# Designing a Nanobody Against a Bacterial RNase H Domain

The most distinctive residue of this site is a tryptophan, a large, flat aromatic side chain in a surface loop with lysines close by in the sequence. Any binder that settles here must decide what to lay against that ring and how to treat the charges around it. The target is a bacterial RNase H type-1 domain-containing protein, from a family known for cutting the RNA strand of RNA–DNA hybrids. The binder is a nanobody, a single antibody domain that makes most of its contacts through three loops, CDR1, CDR2 and CDR3.

The structures are predicted, and the verdicts on binding are computed from those predicted interfaces; nothing here was measured.

Target sequence: MKQLFINTDGGSRGNPGPAAIGVAFFDETEKVLRTHKSKIGVGTNNEAEYQAIIEALKILNSGSIAGLGELVDSKIICRLDSLLVVEQVSGRWKIKQPHIAQFNIEIHRQLADLDLSVSFVHVPREQNKLADKLVNEALDGE

Starting nanobody: DVQLVESGGGLVQPGGSLRLSCAASESIFSGDDMAWYRQGPGEQRELVAVIFSDGETDYADSVKGRFTISRDNAKNMVYLLMSNLRPEDTAVYYCNRIRGSPWGQGTQVTVSS

Co-folded model of the target and the binder:
Amino acid sequence: MKQLFINTDGGSRGNPGPAAIGVAFFDETEKVLRTHKSKIGVGTNNEAEYQAIIEALKILNSGSIAGLGELVDSKIICRLDSLLVVEQVSGRWKIKQPHIAQFNIEIHRQLADLDLSVSFVHVPREQNKLADKLVNEALDGE
Amino acid sequence: DVQLVESGGGLVQPGGSLRLSCAASESIFSGDDMAWYRQGPGEQRELVAVIFSDGETDYADSVKGRFTISRDNAKNMVYLLMSNLRPEDTAVYYCNRIRGSPWGQGTQVTVSS
Repeated sequence: MKQLFINTDGGSRGNPGPAAIGVAFFDETEKVLRTHKSKIGVGTNNEAEYQAIIEALKILNSGSIAGLGELVDSKIICRLDSLLVVEQVSGRWKIKQPHIAQFNIEIHRQLADLDLSVSFVHVPREQNKLADKLVNEALDGE
Repeated sequence: DVQLVESGGGLVQPGGSLRLSCAASESIFSGDDMAWYRQGPGEQRELVAVIFSDGETDYADSVKGRFTISRDNAKNMVYLLMSNLRPEDTAVYYCNRIRGSPWGQGTQVTVSS
């Protein structure tokens, strides 16, 4: 596999409020390889966005993606619809909130364990529909 | 339906000031984290300032100390007070929640000598 795309989304109903995450993995042809959704308790929209990335990286580190072979030489592109989170995780925007900084530390710990090329890019919300749908399904109990 | 209306832009000399306003629908605003973005000619939209639902703020390094974001939750309004404007601040300015979409028309800010 030459490229792996990951779409992540996190959200809450209320800010803070009941929160959930959605993660979708795609091959280079945009074929869905795996999805994941989960409630994460009470949190803010921003906290949920970070937790979605952490979970996506944990799934990658576990090697549990069906149809995904050896990841050696694969480029991994994580797509988010929050420009703030993309800039913060990429190191271009300072993180002032200590608990968000702790999530960012965990992201980079997971990245170090992968030893793979991972980049984070911003995409319009319309290009993150599956991840958004997964968040809503988790919040709705589906 | 129109869900975001930016206003307050204009032509200003370097060192000048402008105050941008954003009227957002309740379905967009709704206690969410809000931001101002800008897009220069031929450039990608970039994040300028954020204001979280708890009132905490943060700014791009390029505008820190010159711009102030604020919000009026009762009126579903977000503001950007821009001072000591520079030619590189020339852009269309947009407001939105941090997760974007839908987008308003924006308001043009032009800083020229």

Residues are numbered sequentially along each chain, so the nanobody numbers are not those of a standard antibody scheme.

The tryptophan is the target's Trp93. In the starting model, the binder's Leu47, Asp58 and Ala60 lay against it. Leu47 also touched the target's Leu83 and Leu84, joined by Tyr37, Phe52 and Ile98. CDR1 and CDR2 made hydrogen bonds to the target's Asn15 and Asn45, while CDR3 reached toward Gly10, Arg125 and Glu126. Each trial below edited the best design so far, called the baseline.

## 1. Trial 1: D32N/S53I

Both edits fell near the target's asparagines. In CDR1, the binder's Asp32 hydrogen-bonded to Asn45; in CDR2, Ser53 hydrogen-bonded to the backbone of Asn15.

D32N/S53I was predicted to make binding weaker, so the baseline stayed. Asn32 and Ile53 kept only faint contact with the asparagines, and both hydrogen bonds were gone. Isoleucine cannot hydrogen-bond through its side chain, which probably contributed, though the pair cannot be separated.

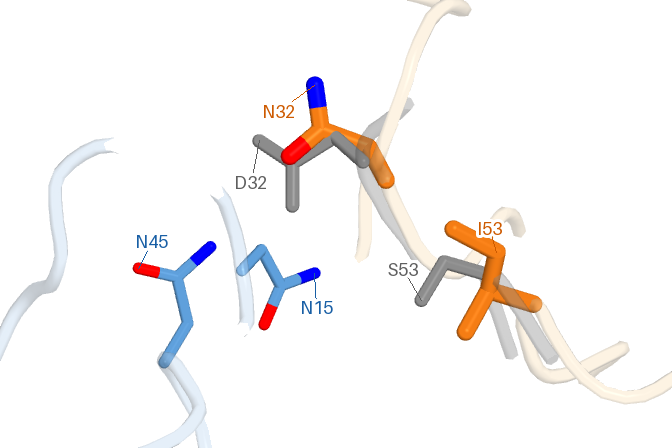
Close-up of D32N/S53I with the target's Asn15 and Asn45; the old side chains are gray, the new ones orange and the target's residues blue. The close-ups each come from a single predicted structure, whose polar contacts are dashed; the text counts only contacts that most of the models share.

## 2. Trial 2: D33N/S53T/D58E

Asp33 in CDR1 hydrogen-bonded to the target's Asn15, and Ser53 to that residue's backbone. Asp58 in CDR2 lay against Trp93 and Lys96. All three replacements were conservative in size or polarity.

D33N/S53T/D58E vs. the baseline: far weaker, by prediction. The baseline was kept. The model gave no placement reliable enough to read contacts from, so nothing shows which edit did the damage. The lesson is modest: similar chemistry on paper does not guarantee a tolerated change.

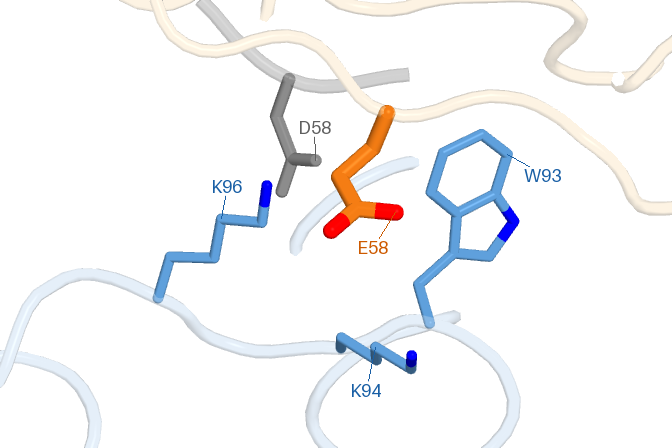
Close-up of D58E with the target's Trp93, Lys94 and Lys96.

## 3. Trial 3: D58L/S101R

Asp58 again sat against Trp93 and Lys96. Ser101, in CDR3, touched Arg125 and hydrogen-bonded to Glu126. The edits put a greasy side chain at the first position and a long, positive one at the second.

D58L/S101R seemed to diminish the predicted affinity, and the baseline was unchanged. Leu58 still covered Trp93 and Lys96, but Arg101 ended up near Arg125 without the bond to Glu126. Elsewhere, the binder's Arg99 gained a salt bridge to Asp132, and its Lys64 came near Lys94. Repulsion between positive charges is a plausible cost, but the two edits were not tested apart.

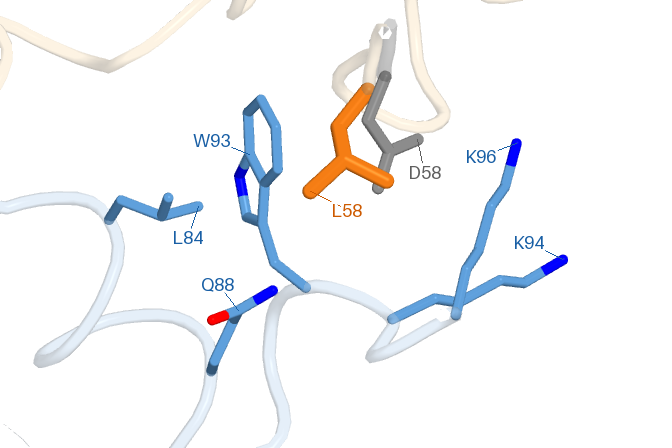
Close-up of D58L with the target's Leu84, Gln88, Trp93, Lys94 and Lys96.

## 4. Trial 4: D32G

This single edit returned to CDR1, where Asp32 hydrogen-bonded to the target's Asn45. Glycine removed the side chain altogether.

Binding was evaluated computationally for D32G, which hurt the predicted binding. The baseline stood. Gly32 had no lasting contact with the target. With only one residue changed, the loss can be assigned to this position, and the missing hydrogen bond is the likeliest reason.

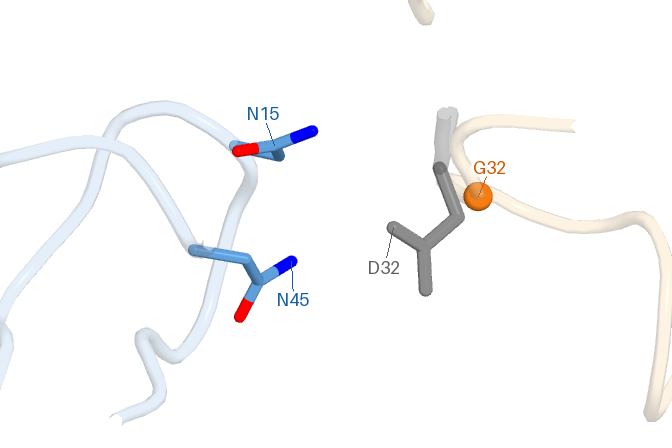
Close-up of D32G with the target's Asn15 and Asn45.

## 5. Trial 5: D32Y/D33T/S101R

Here the two neighboring CDR1 aspartates, which hydrogen-bonded to Asn45 and Asn15, were replaced together. In CDR3, Ser101, with its contacts to Arg125 and Glu126, became arginine.

D32Y/D33T/S101R was predicted to make binding much weaker, leaving the baseline in place. No trustworthy pose emerged, so there were no new contacts to interpret. Both aspartate hydrogen bonds were put at risk at once, which may have mattered, but three simultaneous edits hide the cause.

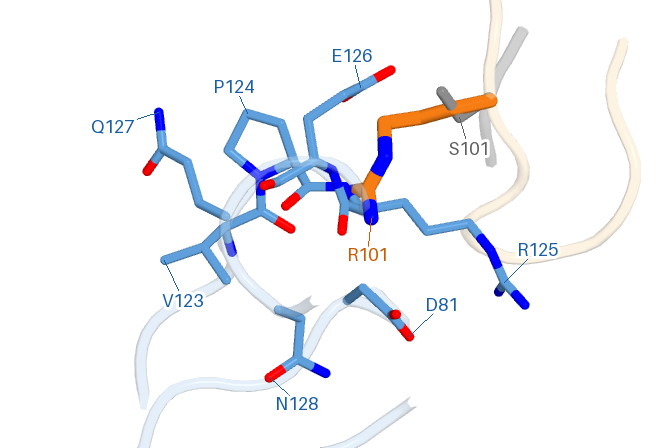
Close-up of S101R, laid onto the earlier design's pose, with the target's Asp81, Val123, Pro124, Arg125, Glu126, Gln127 and Asn128.

## 6. Trial 6: R99K

Arg99, in CDR3, hydrogen-bonded to the backbone of the target's Gly10 but also sat near Arg125, positive beside positive. Lysine kept the charge on a different, slimmer side chain.

R99K vs. the baseline: stronger, by prediction. It became the new baseline. Lys99 kept the bond to Gly10's backbone, formed salt bridges with Asp9 and Glu49, and touched Glu49, Asp81 and Ser82. Since both residues are positive, charge alone cannot explain the gain; more likely, lysine placed its charge better among the target's acids.

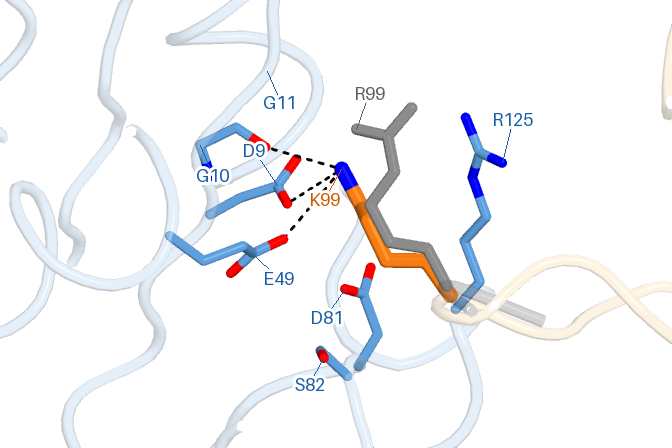
Close-up of R99K with the target's Asp9, Gly10, Gly11, Glu49, Asp81, Ser82 and Arg125.

## 7. Trial 7: S30R/G31H

Both edits were in CDR1. Ser30 had no lasting contact with the target. Gly31 made a hydrogen bond to Asn15 through its own backbone, having no side chain to offer.

S30R/G31H seemed to enhance the predicted affinity, and both edits were carried forward. His31 kept the backbone bond to Asn15, while its new side chain touched Gly14 and hydrogen-bonded to that residue's backbone. Arg30 still found no steady partner. The contacts point toward histidine, but neither edit was tested alone.

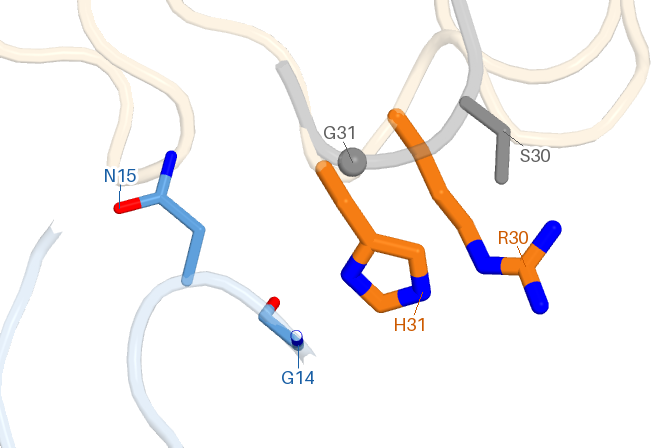
Close-up of S30R/G31H with the target's Gly14 and Asn15.

## 8. Trial 8: S53V/D54N/D58N

Three CDR2 positions changed. Ser53 hydrogen-bonded to Asn15, including its backbone; Asp54 had no steady contact; Asp58 lay on Trp93 and Lys96 and hydrogen-bonded to Trp93.

Binding was evaluated computationally for S53V/D54N/D58N, which helped the predicted binding. All three edits joined the baseline. Val53 rested against Asn15, Asn54 grazed Gln97, and Asn58 kept its place on Trp93 and Lys96 while hydrogen-bonding to the backbone of Lys94. Nearby, Val50 now touched Trp93, and Glu56 hydrogen-bonded to Gln97. The new polar contacts may explain the gain, but the trio shares the credit.

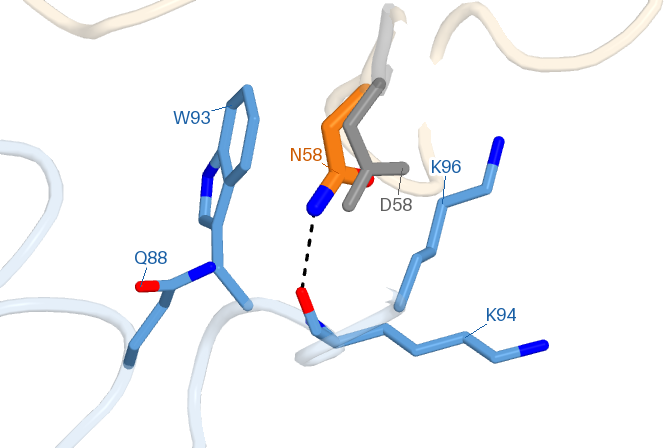
Close-up of D58N with the target's Gln88, Trp93, Lys94 and Lys96.

## 9. Trial 9: V50E/S101R

Val50, in CDR2, rested on the target's Leu84 and Trp93. Ser101 hydrogen-bonded to Glu126. The edits introduced a negative charge at the first position and a positive one at the second.

V50E/S101R was predicted to make binding much weaker, and the baseline held. The complex could not be modelled with confidence. A charged glutamate is a poor match for a spot beside leucine and tryptophan, a likely problem, though the arginine may have contributed.

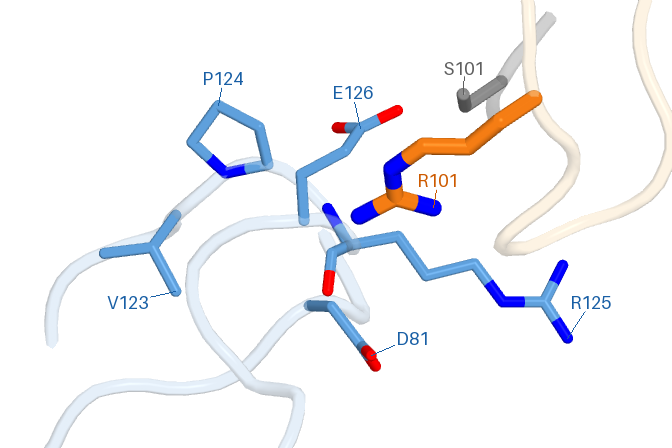
Close-up of S101R, laid onto the earlier design's pose, with the target's Asp81, Val123, Pro124, Arg125 and Glu126.

## 10. Trial 10: D33G/N58S

In this baseline, Asp33 had only light contact with Asn15. Asn58 did more, covering Trp93 and Lys96 and hydrogen-bonding to the backbone of Lys94. Both were replaced by smaller residues.

D33G/N58S vs. the baseline: far weaker, by prediction. The baseline was retained. Again the predicted pose was too uncertain to read. Serine is smaller than asparagine and may cover Trp93 less well, but the glycine could equally be responsible.

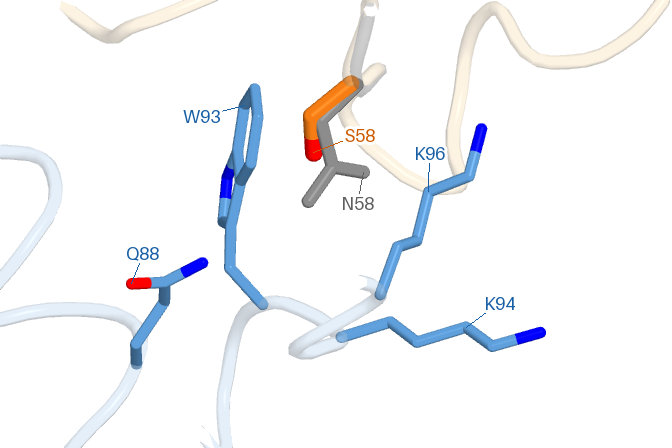
Close-up of N58S, laid onto the earlier design's pose, with the target's Gln88, Trp93, Lys94 and Lys96.

## 11. Trial 11: G100E

Gly100, near the tip of CDR3, lightly touched the target's Arg125. Glutamate added a long, negative side chain.

G100E seemed to leave the predicted affinity intact, and the existing baseline was kept. Glu100 hydrogen-bonded to His122, and its backbone did the same to Arg125. Meanwhile Lys99 lost its packing against Glu49 and Asp81, and Ser101 lost its bond to Glu126. New contacts and lost ones probably offset each other.

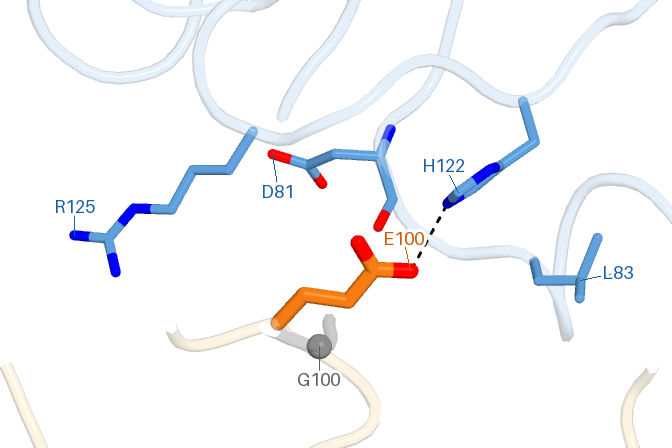
Close-up of G100E with the target's Asp81, Leu83, His122 and Arg125.

## 12. Trial 12: N58D

This edit put the original aspartate back at position 58, where Asn58 covered Trp93 and Lys96 and hydrogen-bonded to Lys94's backbone.

Binding was evaluated computationally for N58D, which hurt the predicted binding. Asn58 therefore stayed in the baseline. Asp58 still lay on Trp93 and Lys96 but lost the bond to Lys94's backbone, the likely reason for the drop. As a single change, this isolates a benefit of asparagine here. A negative charge near lysines was not enough to compensate.

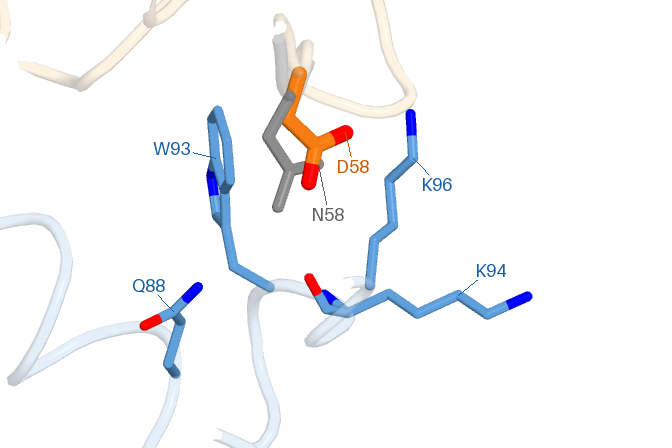
Close-up of N58D with the target's Gln88, Trp93, Lys94 and Lys96.

## 13. Trial 13: D32L/V50L

Asp32 now had only slight contact with Asn15. Val50 sat against Leu84 and Trp93, and leucine offered a larger version of the same greasy character.

D32L/V50L was predicted to make binding much weaker, so the baseline remained. Leu32 found no steady contact, whereas Leu50 kept both of Val50's partners. The binder's Leu47 lost Leu83, and its Asp1 gained a salt bridge to Arg125. These shifts do not clearly account for so large a drop.

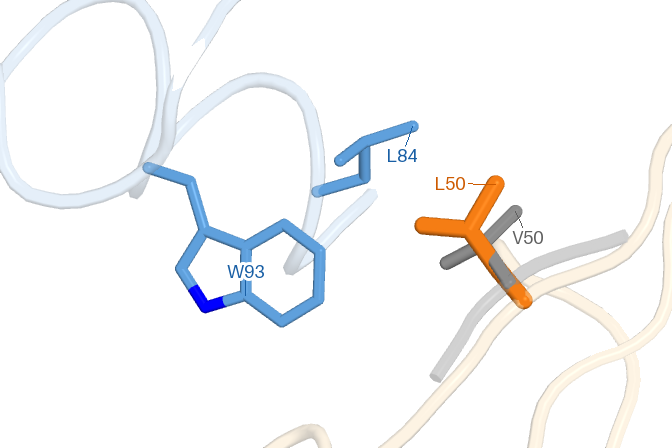
Close-up of V50L with the target's Leu84 and Trp93.

## 14. Trial 14: H31N/N58F/S101H

One residue changed in each CDR. His31 bonded to the backbone of Gly14 and, through its own backbone, to Asn15. Asn58 covered Trp93 and Lys96 and bonded to Lys94's backbone. Ser101 bonded to Glu126.

H31N/N58F/S101H vs. the baseline: far weaker, by prediction. The baseline was unchanged. No dependable pose was found. Phenylalanine might seem a natural partner for tryptophan, but it cannot replace asparagine's side-chain hydrogen bond; whether that decided the result is unknown.

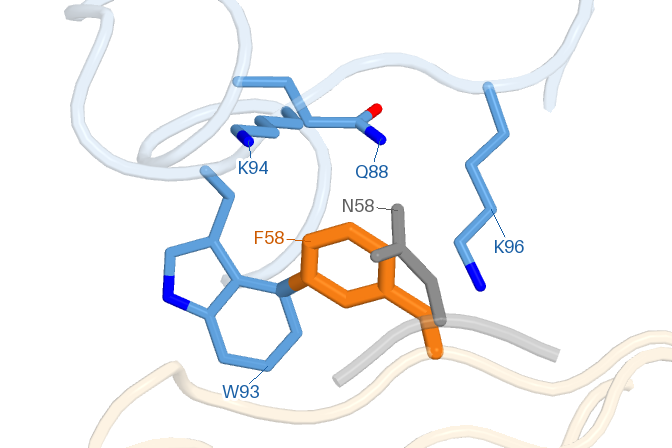
Close-up of N58F with the target's Gln88, Trp93, Lys94 and Lys96.

## 15. Trial 15: V53Y

Val53, in CDR2, rested against the target's Asn15. Tyrosine brought a much larger aromatic side chain.

V53Y seemed to leave the predicted affinity intact, and Val53 stayed in the baseline. Tyr53 covered Asn15 and spread onto Pro16 and Thr44. Lys99 gained contact with Asn45 but lost its packing on Asp81, and Ser101 lost its bond to Glu126. The extra surface was probably balanced by those losses.

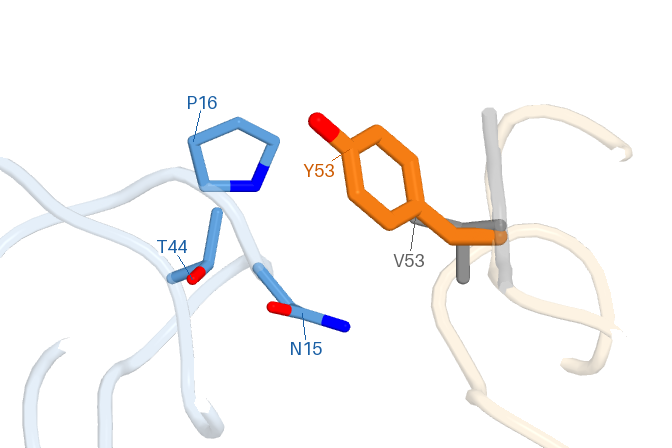
Close-up of V53Y with the target's Asn15, Pro16 and Thr44.

## 16. Trial 16: D33A/F52M/T57L

Asp33 lightly touched Asn15, Phe52 lay on Leu84, and Thr57 made a hydrogen bond to Lys96 through its backbone.

Binding was evaluated computationally for D33A/F52M/T57L, which badly hurt the predicted binding. The baseline survived intact. The pose was not reliable, so no contact can be blamed. Losing Phe52's aromatic ring beside Leu84 is one possible cause among three.

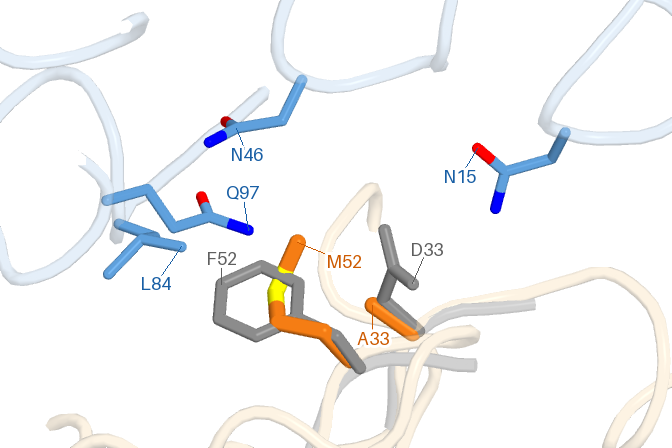
Close-up of D33A/F52M, laid onto the earlier design's pose, with the target's Asn15, Asn46, Leu84 and Gln97.

## 17. Trial 17: V53N/R97Y

Val53 sat against Asn15. Arg97, in CDR3, lay near the target's Arg125, an apparently unfavorable pairing that tyrosine would remove.

V53N/R97Y was predicted to make binding much weaker, and the baseline was kept. Asn53 hydrogen-bonded to the backbone of Asn15, but Tyr97 made no steady contact, and Ser101 lost its bond to Glu126. Removing the apparent repulsion brought no net benefit, and the contacts only partly explain the size of the loss.

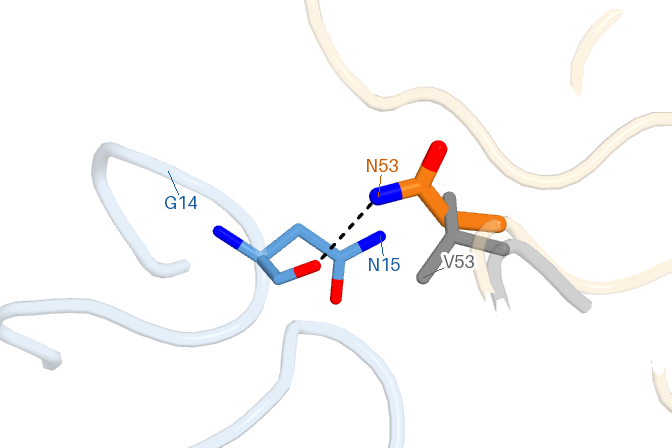
Close-up of V53N with the target's Gly14 and Asn15.

## 18. Trial 18: S101K

Ser101 hydrogen-bonded to the target's Glu126. Lysine was longer and positively charged, which might have suited that acid.

S101K vs. the baseline: weaker, by prediction. Ser101 was retained. Lys101 sat near Arg125 instead, without the bond to Glu126, and Arg97 was no longer close to Arg125. Repulsion from Arg125 is the likely reason, and here only one residue had changed.

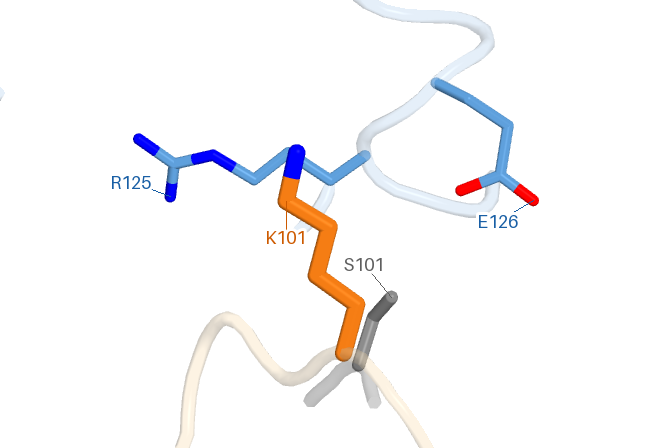
Close-up of S101K with the target's Arg125 and Glu126.

## The Final Design

The best design was the baseline set in Trial 8, carrying S30R, G31H, S53V, D54N, D58N and R99K. Its binding was predicted to be far stronger than the starting design's, with a confidently modelled interface.

Final nanobody: DVQLVESGGGLVQPGGSLRLSCAASESIFRHDDMAWYRQGPGEQRELVAVIFVNGETNYADSVKGRFTISRDNAKNMVYLLMSNLRPEDTAVYYCNRIKGSPWGQGTQVTVSS

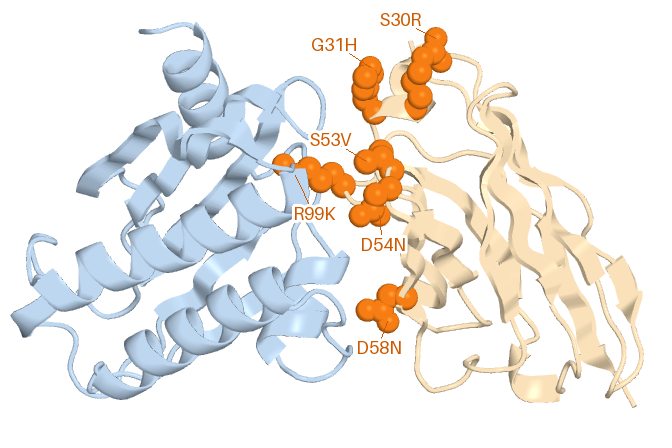
The whole final complex, with the target pale blue, the binder pale orange and the side chains that differ from the start shown as orange spheres.

## What This Target Wants from a Binder

The predictions favor a greasy center. The binder's Tyr37, Leu47, Val50, Phe52 and Ile98 cover Leu83, Leu84 and Trp93 between them. Edits at 50 and 52 appeared only in losing combinations, so keeping Val50 and Phe52 is prudent rather than proven.

Beside Trp93, position 58 favors asparagine, which covers the ring and bonds to Lys94's backbone; aspartate was weaker when tested alone. At position 99, lysine is favored over arginine, reaching the acidic group of Asp9, Glu49 and Asp81.

Position 101 favors a small polar residue such as serine, able to bond to Glu126. Lysine there was weaker by itself, and arginine appeared only in losing combinations, so added positive charge near Arg125 is best avoided.

Around Asn15, His31 looks useful, though it arrived with Arg30. Position 53 accepts valine or tyrosine about equally. Asp32 mattered in the starting design, where glycine alone weakened the prediction. Every replacement of Asp33 came in a much weaker combination, which is reason for caution, not proof. Position 100 tolerates glutamate without gaining from it.